Client: An exposed phenylalanine sits on a strand of my target, a DUF5666 domain-containing protein, and I have a nanobody design that covers it.

The target sequence: MSLPNLDRLVATKGTKLVNDTTEVTATIAGIFVLEDTVFTSIKVSGTDAKSTYITTPATAIKAGALITGQGVLFSGVKLTSGSVNLILG

The starting nanobody: EVQLVESGGGLVQPGGSLRLSCAASGFTISDYAMSWVRQAPGKGLEWIGTILPNGKTEYNPSLKSLVTISRDNSKNTLYLQMNSLRAEDTATYYCAAMSVITLKGDDPLYDYWGQGTTVTVSS

Predicted complex (target, then binder):
């Protein structure tokens, strides 16, 4: 048995803390949830796609979760509440 | 044949320090996001922090000043350094390998867990 490989996160360009409701536009390889967080949007190519990546968008995602696009980079993130560290790609 | 084995727990006095170890076999820890999680008696799971494949660490903000996560890739071993321990840090401490499917998560998902090591902080 082998574990899934997450090595696409090895070649990142740093991180950006987001802890307010201002939309961040950037090339994002992953979103690490630092505190229980509710998302307004998670964009791919400028279009909100959060329902593809979050089962219950109105419910807070628990601290410690890692959200990736499985080969797709996000183009923007906006929070309703909480705190995340964006892994820039 | 994946195995995660925590060690280093025990009884410690308030104000003390401990370093916990997590020896991994069956996979290379530097290829995965590796987390420490704890469960205090009568409480749910609490995420402590995660080390990503690139070596970047992320911490629960409430614990950030008290803990440090590191790894030794040559020993395939993950570490948790804890300082200034308090009675509320009494818990079972687990290391875990994060699931690649976490991108669907309302909560963090972990494919593999260790058995845990118990830390008791008491005079």
């Amino acid at each position: 048995m082998s574990l899934p490989n997450l090595d696409r996160l090895v070649a990142t360009k740093g991180t950006k803390l987001v802890n307010d409701t201002t939309e961040v536009t950037a090339t994002i390889a992953g979103i690490f949830v630092l505190e229980d967080t509710v998302f307004t949007s998670i964009k791919v190519s400028g279009t909100d796609a959060k329902s593809t990546y979050i089962t219950t968008p109105a419910t807070a995602i628990k601290a410690g979760a890692l959200i990736t696009g499985q080969g797709v980079l996000f183009s923007g993130v906006k929070l309703t509440s909480g705190s995340v560290n964006l892994i820039l790609g | 044949e994946v195995q995660l084995v925590e060690s280093g727990g025990g009884l410690v006095q308030p104000g003390g320090s401990l370093r916990l170890s997590c020896a991994a076999s069956g996979f290379t820890i530097s290829d995965y996001a590796m987390s420490w999680v704890r469960q205090a008696p009568g409480k749910g799971l609490e995420w402590i922090g995660t080390i990503l494949p690139n070596g970047k660490t992320e911490y629960n903000p409430s614990l950030k000043s008290l803990v440090t996560i590191s790894r030794d890739n040559s020993k395939n071993t993950l570490y948790l350094q804890m300082n200034s321990l308090r009675a509320e840090d009494t818990a079972t401490y687990y290391c875990a390998a994060m699931s690649v499917i976490t991108l669907k998560g309302d909560d963090p998902l972990y494919d593999y867990w260790g058995q845990g090591t118990t830390v008791t902080v008491s005079s």

How do the two fit together?

Consultant: That residue is target F32, and binder W47, T50, L52 and E58 gather around it. CDR2 also reaches target L9, T12 and T15, while CDR3 lies along the target stretch from K62 to I67. Numbers run sequentially along each chain, with no antibody scheme. Every structure and every effect on binding here is computed by a predictive model, not measured.

Client: With that as the baseline, what does T50->W do?

Consultant: The predicted effect is strongly negative. Binder T50, in CDR2, rests against target F32, and with tryptophan there the model cannot place the nanobody reliably. A large indole probably has no room where a small threonine fits.

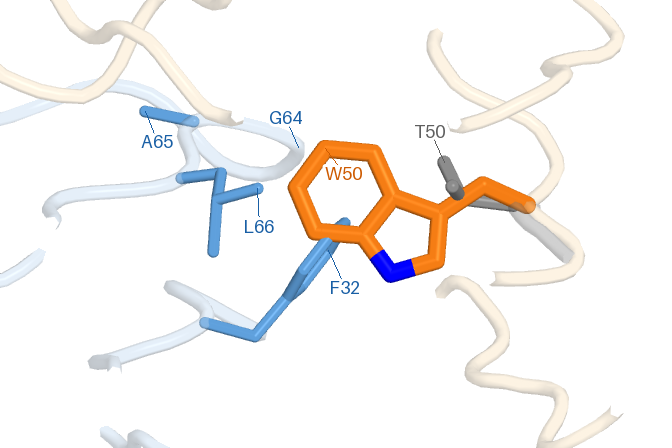
T50->W is overlaid on the baseline pose near target F32, G64, A65 and L66, with the old side chain gray, the new one orange and target residues blue. These views use one predicted model apiece and draw its polar contacts as dashes; only those that persist from model to model count as bonds in the text.

Client: What about P108->D in CDR3?

Consultant: Predicted affinity falls sharply. The proline lies against target K62, G64 and A65, whereas the aspartate design has no dependable pose. A compact, rigid ring plausibly suits that shallow surface better than a charge that needs water around it.

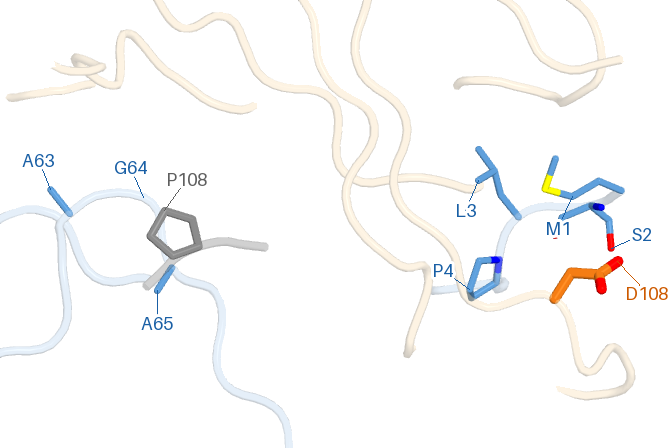
P108->D is laid onto the baseline pose, with target M1 to P4 and A63 to A65.

Client: And G105->D + D111->R, in the same loop?

Consultant: The pair is expected to hurt badly. Binder G105 only grazes target Y53 and I61, and binder D111 only grazes target L3. The new placement is uncertain, and such light contacts don't explain the loss. The loop's shape may be disturbed, but neither change can be singled out.

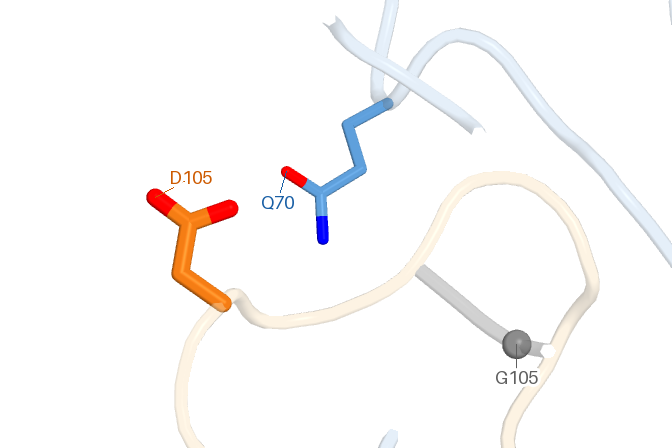
G105->D is superimposed on the baseline pose beside target Q70.

Client: How does Y32->Q in CDR1 fare?

Consultant: It is disfavored by the calculation. Binder Y32 leans on target L3, and no trustworthy arrangement emerges with glutamine. The ring may give that leucine a broad nonpolar face that a flexible amide cannot supply.

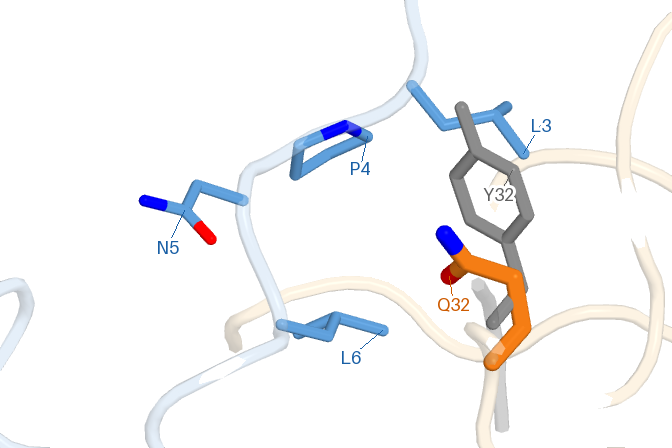
Y32->Q is shown with target L3, P4, N5 and L6.

Client: What happens with T50->S + N54->R in CDR2?

Consultant: They are expected to reduce affinity greatly. In the baseline, binder T50 touches target F32, while binder N54 meets target V10 and hydrogen-bonds to T12 and the backbone of L9. Serine removes a methyl group, and arginine is probably too long for those bonds. Either could matter, and the new pose is too uncertain to tell.

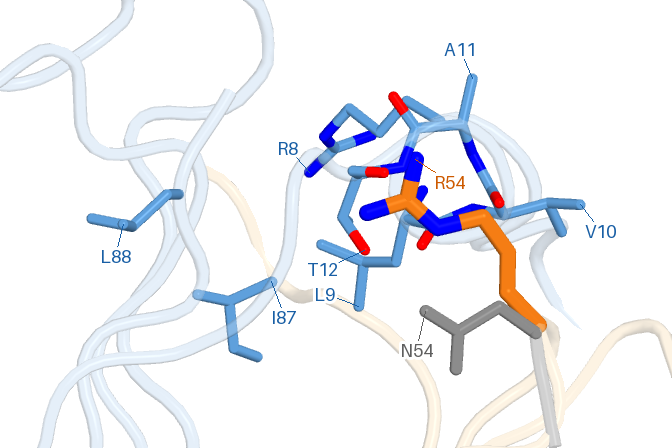
N54->R is overlaid on the baseline pose among target R8 to T12, I87 and L88.

Client: What about E58->T, also in CDR2?

Consultant: Predicted affinity drops steeply. Binder E58 stretches across target F32 and N85 and hydrogen-bonds to the latter. The threonine design finds no convincing placement, perhaps because its short, branched side chain cannot span that distance.

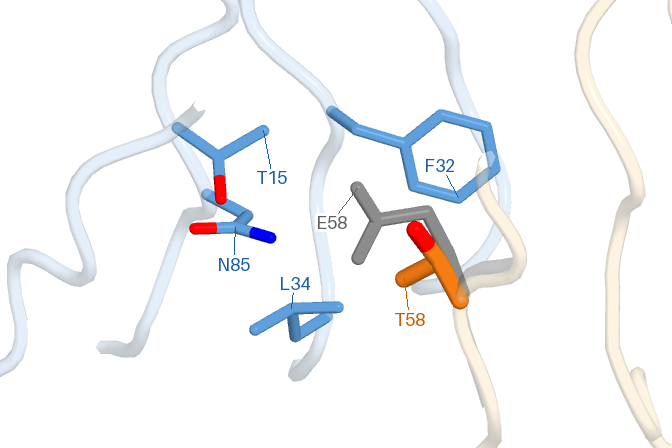
E58->T is laid onto the baseline pose with target T15, F32, L34 and N85.

Client: And K56->L nearby?

Consultant: The predicted effect is positive, and this design becomes the baseline. Binder K56 touches target T15; leucine keeps that contact and adds target I87. Elsewhere, binder K104 comes against target T55. The threonine methyl and the isoleucine offer a fairly nonpolar strand surface, which likely suits leucine better than a charged lysine.

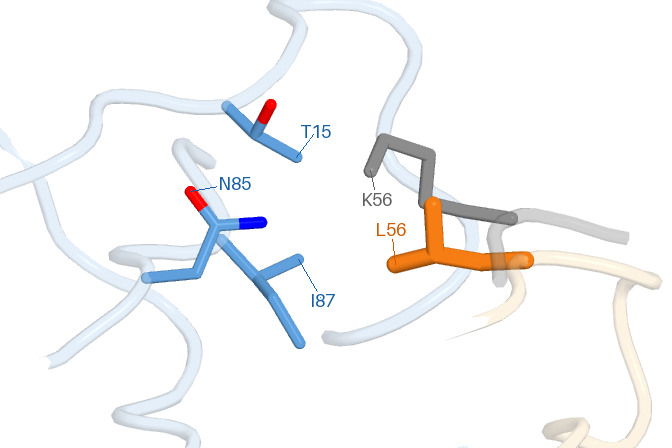
K56->L is shown with target T15, N85 and I87.

Client: What does L103->V do in CDR3?

Consultant: Predicted affinity is essentially unchanged, so leucine stays. In this baseline it lies against target Q70, while valine meets target I61 and A65. Binder M98 and V100 pick up target L66, and binder T102 picks up target Y53, but binder K104 leaves target T55. The loop seems to trade one set of contacts for a comparable one.

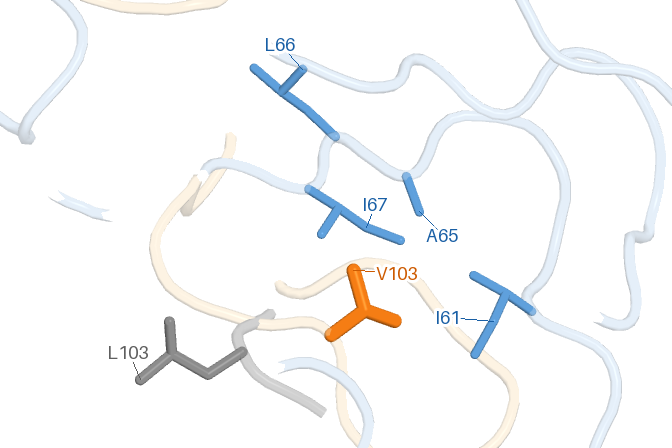
L103->V is shown near target I61, A65, L66 and I67, with the baseline binder laid onto the new pose.

Client: How about L103->W + D106->W?

Consultant: That combination is expected to hurt. Binder position 103 switches from target Q70 to Y53. Binder W106 keeps the aspartate's backbone hydrogen bond with target K62 and adds target T59 and I61. Binder V100 gains target T68, while binder K104 loses target T55. These contacts don't explain the decline, though so much bulk may strain the loop.

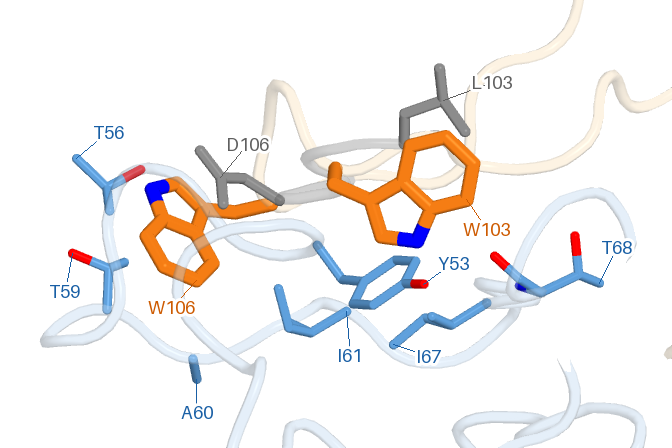
L103->W + D106->W is shown with target residues including Y53, T59, I61 and T68.

Client: What about A33->L in CDR1?

Consultant: Predicted affinity rises, and the change joins K56->L in the baseline. Alanine has no consistent contact with the target, whereas leucine reaches target L66. The longer side chain probably fills a gap over this hydrophobic strand residue and shields it from water.

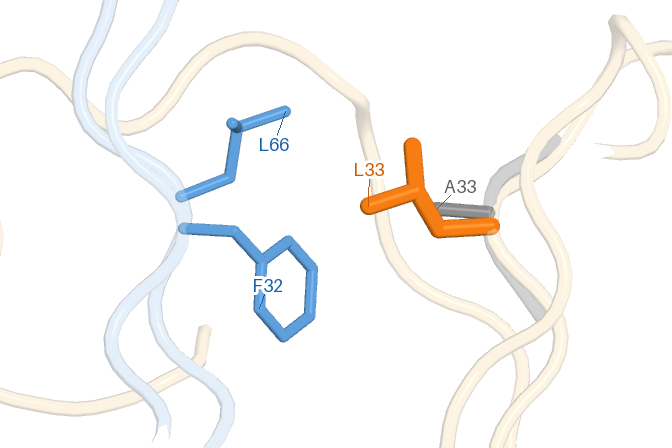
A33->L is shown with target F32 and L66.

Client: And T102->L in CDR3?

Consultant: The predicted effect is neutral, so it isn't kept. Threonine skims target L66 and T68, and leucine merely skims those and Q70. Binder D107 settles against target K62 without a net benefit. Extra hydrophobic surface presumably earns little when it stays at the rim.

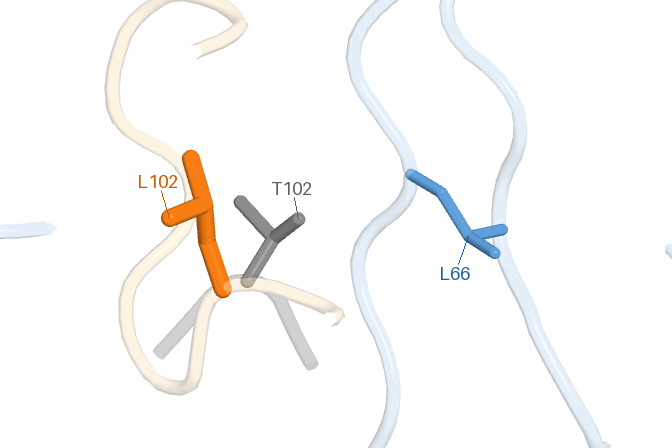
T102->L is shown beside target L66.

Client: What comes of L52->V + T102->Y?

Consultant: The calculation disfavors it. Binder L52 in CDR2 rests on target F32, and the shorter valine loses that contact. Tyrosine at binder 102 only brushes target L66, T68 and Q70. Binder D107 gains contact with target K62, including a hydrogen bond to its backbone. Uncovering part of target F32 is a plausible cause, but the valine is never seen alone.

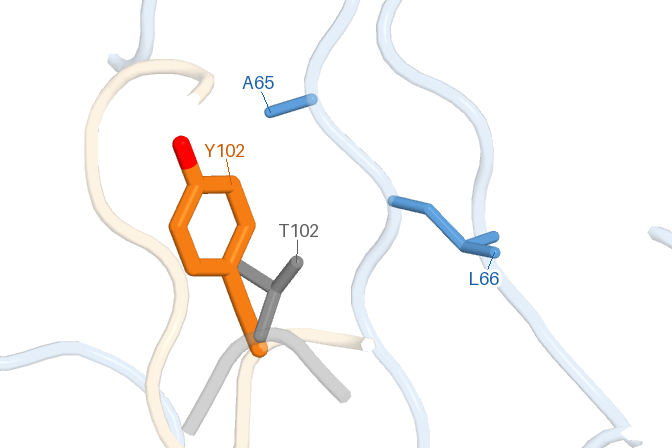
T102->Y is shown with target A65 and L66.

Client: How does I101->T in CDR3 compare?

Consultant: It is expected neither to help nor to hurt, and the baseline stands. Isoleucine has only glancing contact with target S2, N5 and Q70, and threonine has nothing persistent. Binder V100 gains target L3, and binder D107 again bonds to the backbone of target K62. The isoleucine appears to contribute little.

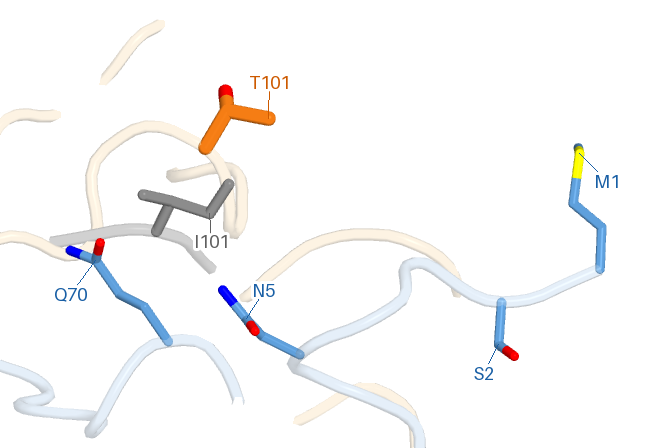
I101->T is shown with target M1, S2, N5 and Q70.

Client: And L52->I + T102->N?

Consultant: Predicted affinity holds about level, so neither is carried forward. Binder I52 only grazes target L9, F32 and I87, where leucine sits firmly on F32. Binder N102 brushes target Q70 instead of L66 and T68, and the bond from binder D107 to target K62 appears again. A looser contact at binder 52 thus seems tolerable, at least in this pairing.

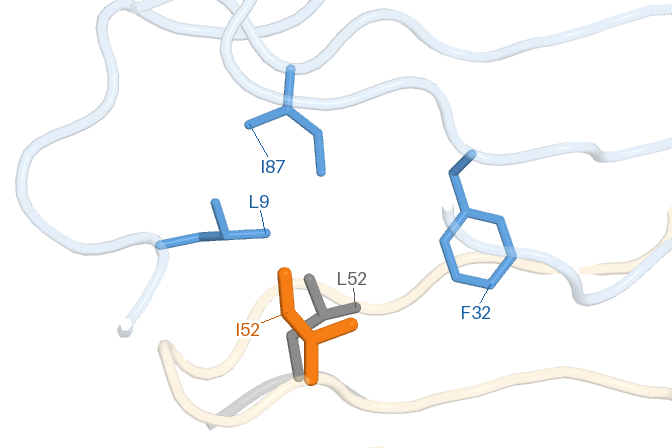
L52->I is shown with target L9, F32 and I87.

Client: What about L33->Y + Y59->V?

Consultant: The predicted effect is negative. Binder Y33 keeps the leucine's contact with target L66 and adds target L6, while binder position 59 in CDR2 hardly reaches target L34 with either residue. The contacts offer no clear cause. The new tyrosine might crowd its site, or the old one might support the nanobody's own structure.

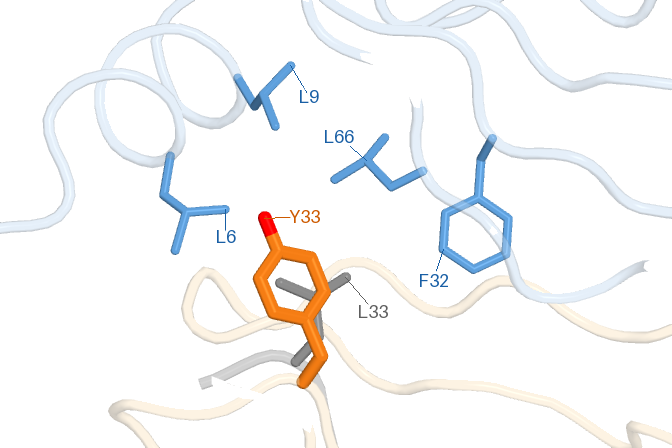
L33->Y is shown with target L6, L9, F32 and L66.

Client: How does L33->G + L52->I turn out?

Consultant: It is expected to reduce affinity. Glycine gives up target L66 and only skims L6, and isoleucine again loosens the contact with target F32. The pose shifts, with binder D106 gaining a backbone hydrogen bond to target K62. Since L52->I is tolerated alongside T102->N, losing binder L33 is the likelier cause, though this design doesn't isolate it.

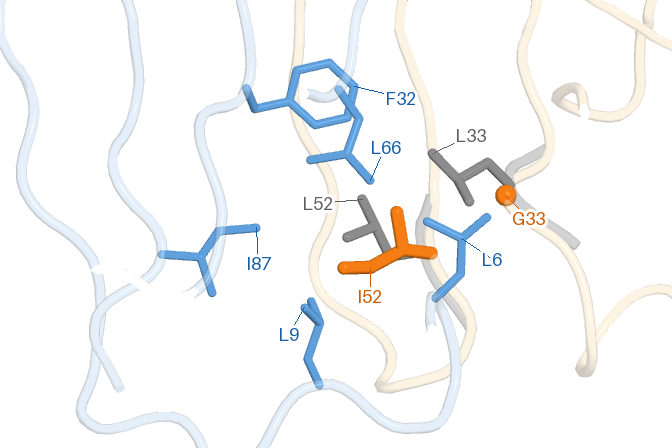
L33->G + L52->I is shown with target L6, L9, F32, L66 and I87.

Client: What does E58->F + D106->G do?

Consultant: The pair is expected to enhance affinity, and both changes enter the baseline. Binder F58 gives up the glutamate's hydrogen bond to target N85 but still touches F32 and N85, and now also covers target T15, L34 and I87. A broad aromatic ring plausibly suits this largely nonpolar patch, which would also fit the poor prediction for short threonine.

In CDR3, binder D106 hydrogen-bonds to target T55, while glycine only brushes the target. However, binder G105 now pairs backbone to backbone with target T55, and binder D107 rests on target K62 and bonds to its backbone. Glycine may let the loop settle closer, but the credit can't be divided between the changes.

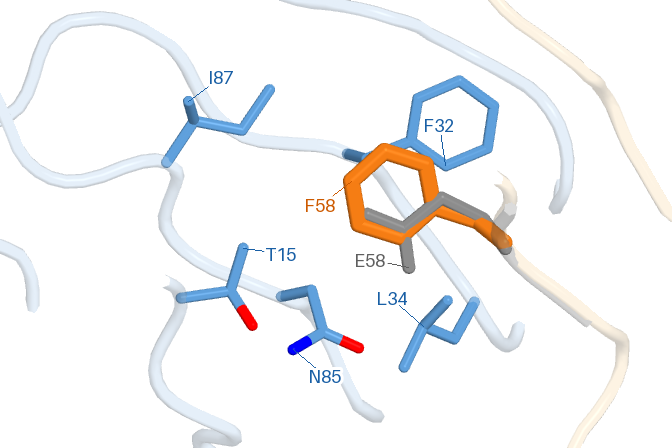
E58->F is shown with target T15, F32, L34, N85 and I87.

Client: And P108->S?

Consultant: Predicted affinity falls. Serine keeps none of the proline's hold on target K62, G64 and A65. The losses spread along CDR3: binder V100 leaves target L6, binder L103 leaves target L66, and binder G105 loses its bond to target T55. Together with the aspartate result, this suggests that proline both fits the surface and braces the loop.

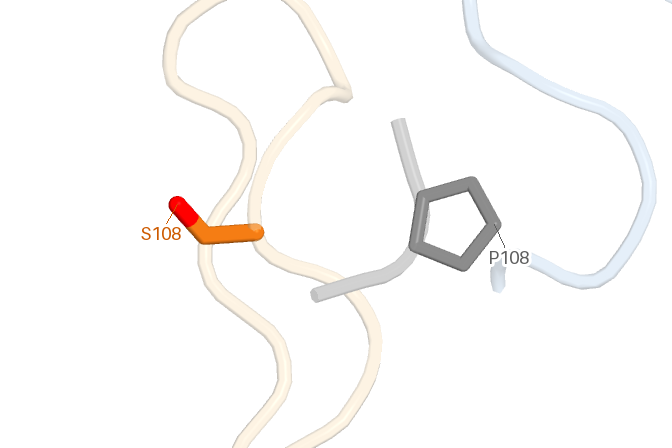
P108->S is shown with the baseline binder laid onto the new pose and no target residue near enough to draw.

Client: Which design comes out best overall?

Consultant: The one carrying A33->L + K56->L + E58->F + D106->G. The calculation favors it by a wide margin over the start and models its interface with confidence, though whether it really binds is unknown.

Its sequence: EVQLVESGGGLVQPGGSLRLSCAASGFTISDYLMSWVRQAPGKGLEWIGTILPNGLTFYNPSLKSLVTISRDNSKNTLYLQMNSLRAEDTATYYCAAMSVITLKGGDPLYDYWGQGTTVTVSS

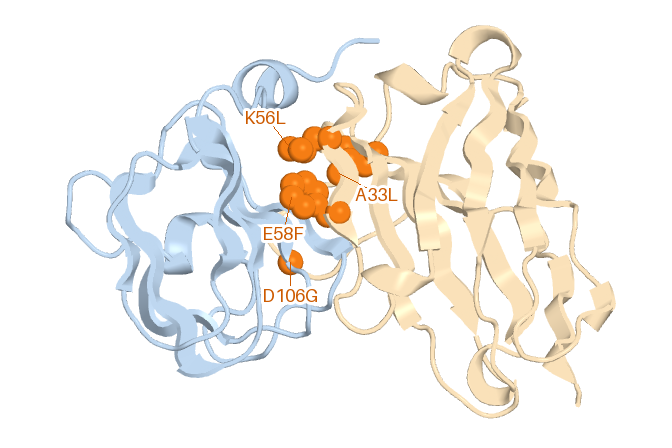
The whole final complex is shown with the target pale blue, the binder pale orange and the side chains that differ from the start as orange spheres.

Client: So what does this target want from a binder?

Consultant: The predictions favor nonpolar cover, sized to fit, over target F32 and its neighbors T15, L34, L66 and I87. On the binder, that means framework W47, a small T50, an aliphatic residue of leucine's size at 52 and an aromatic F58 around the target's phenylalanine. Binder L56 extends the cover over target T15 and I87, and binder L33 reaches target L66.

Around that core, the favored design hydrogen-bonds to the target's backbone: binder N54 to target L9, binder G105 to target T55, and binder D107 to target K62. Its CDR3 combines a flexible G106, seen only together with F58, and a rigid P108 against target K62, G64 and A65. Binder positions 101 and 102 look peripheral, with little to gain from the residues tried.

The predictions argue against tryptophan at binder 50, a short side chain at 58, glutamine in place of binder Y32, and polar replacements for P108. Paired changes also suggest caution with glycine or tyrosine at 33, valine at 52, arginine at 54, altered charges at 105 and 111, and tryptophans at 103 and 106. Added contacts alone don't ensure a better prediction; the favored side chains match the hydrophobic patch in both size and character.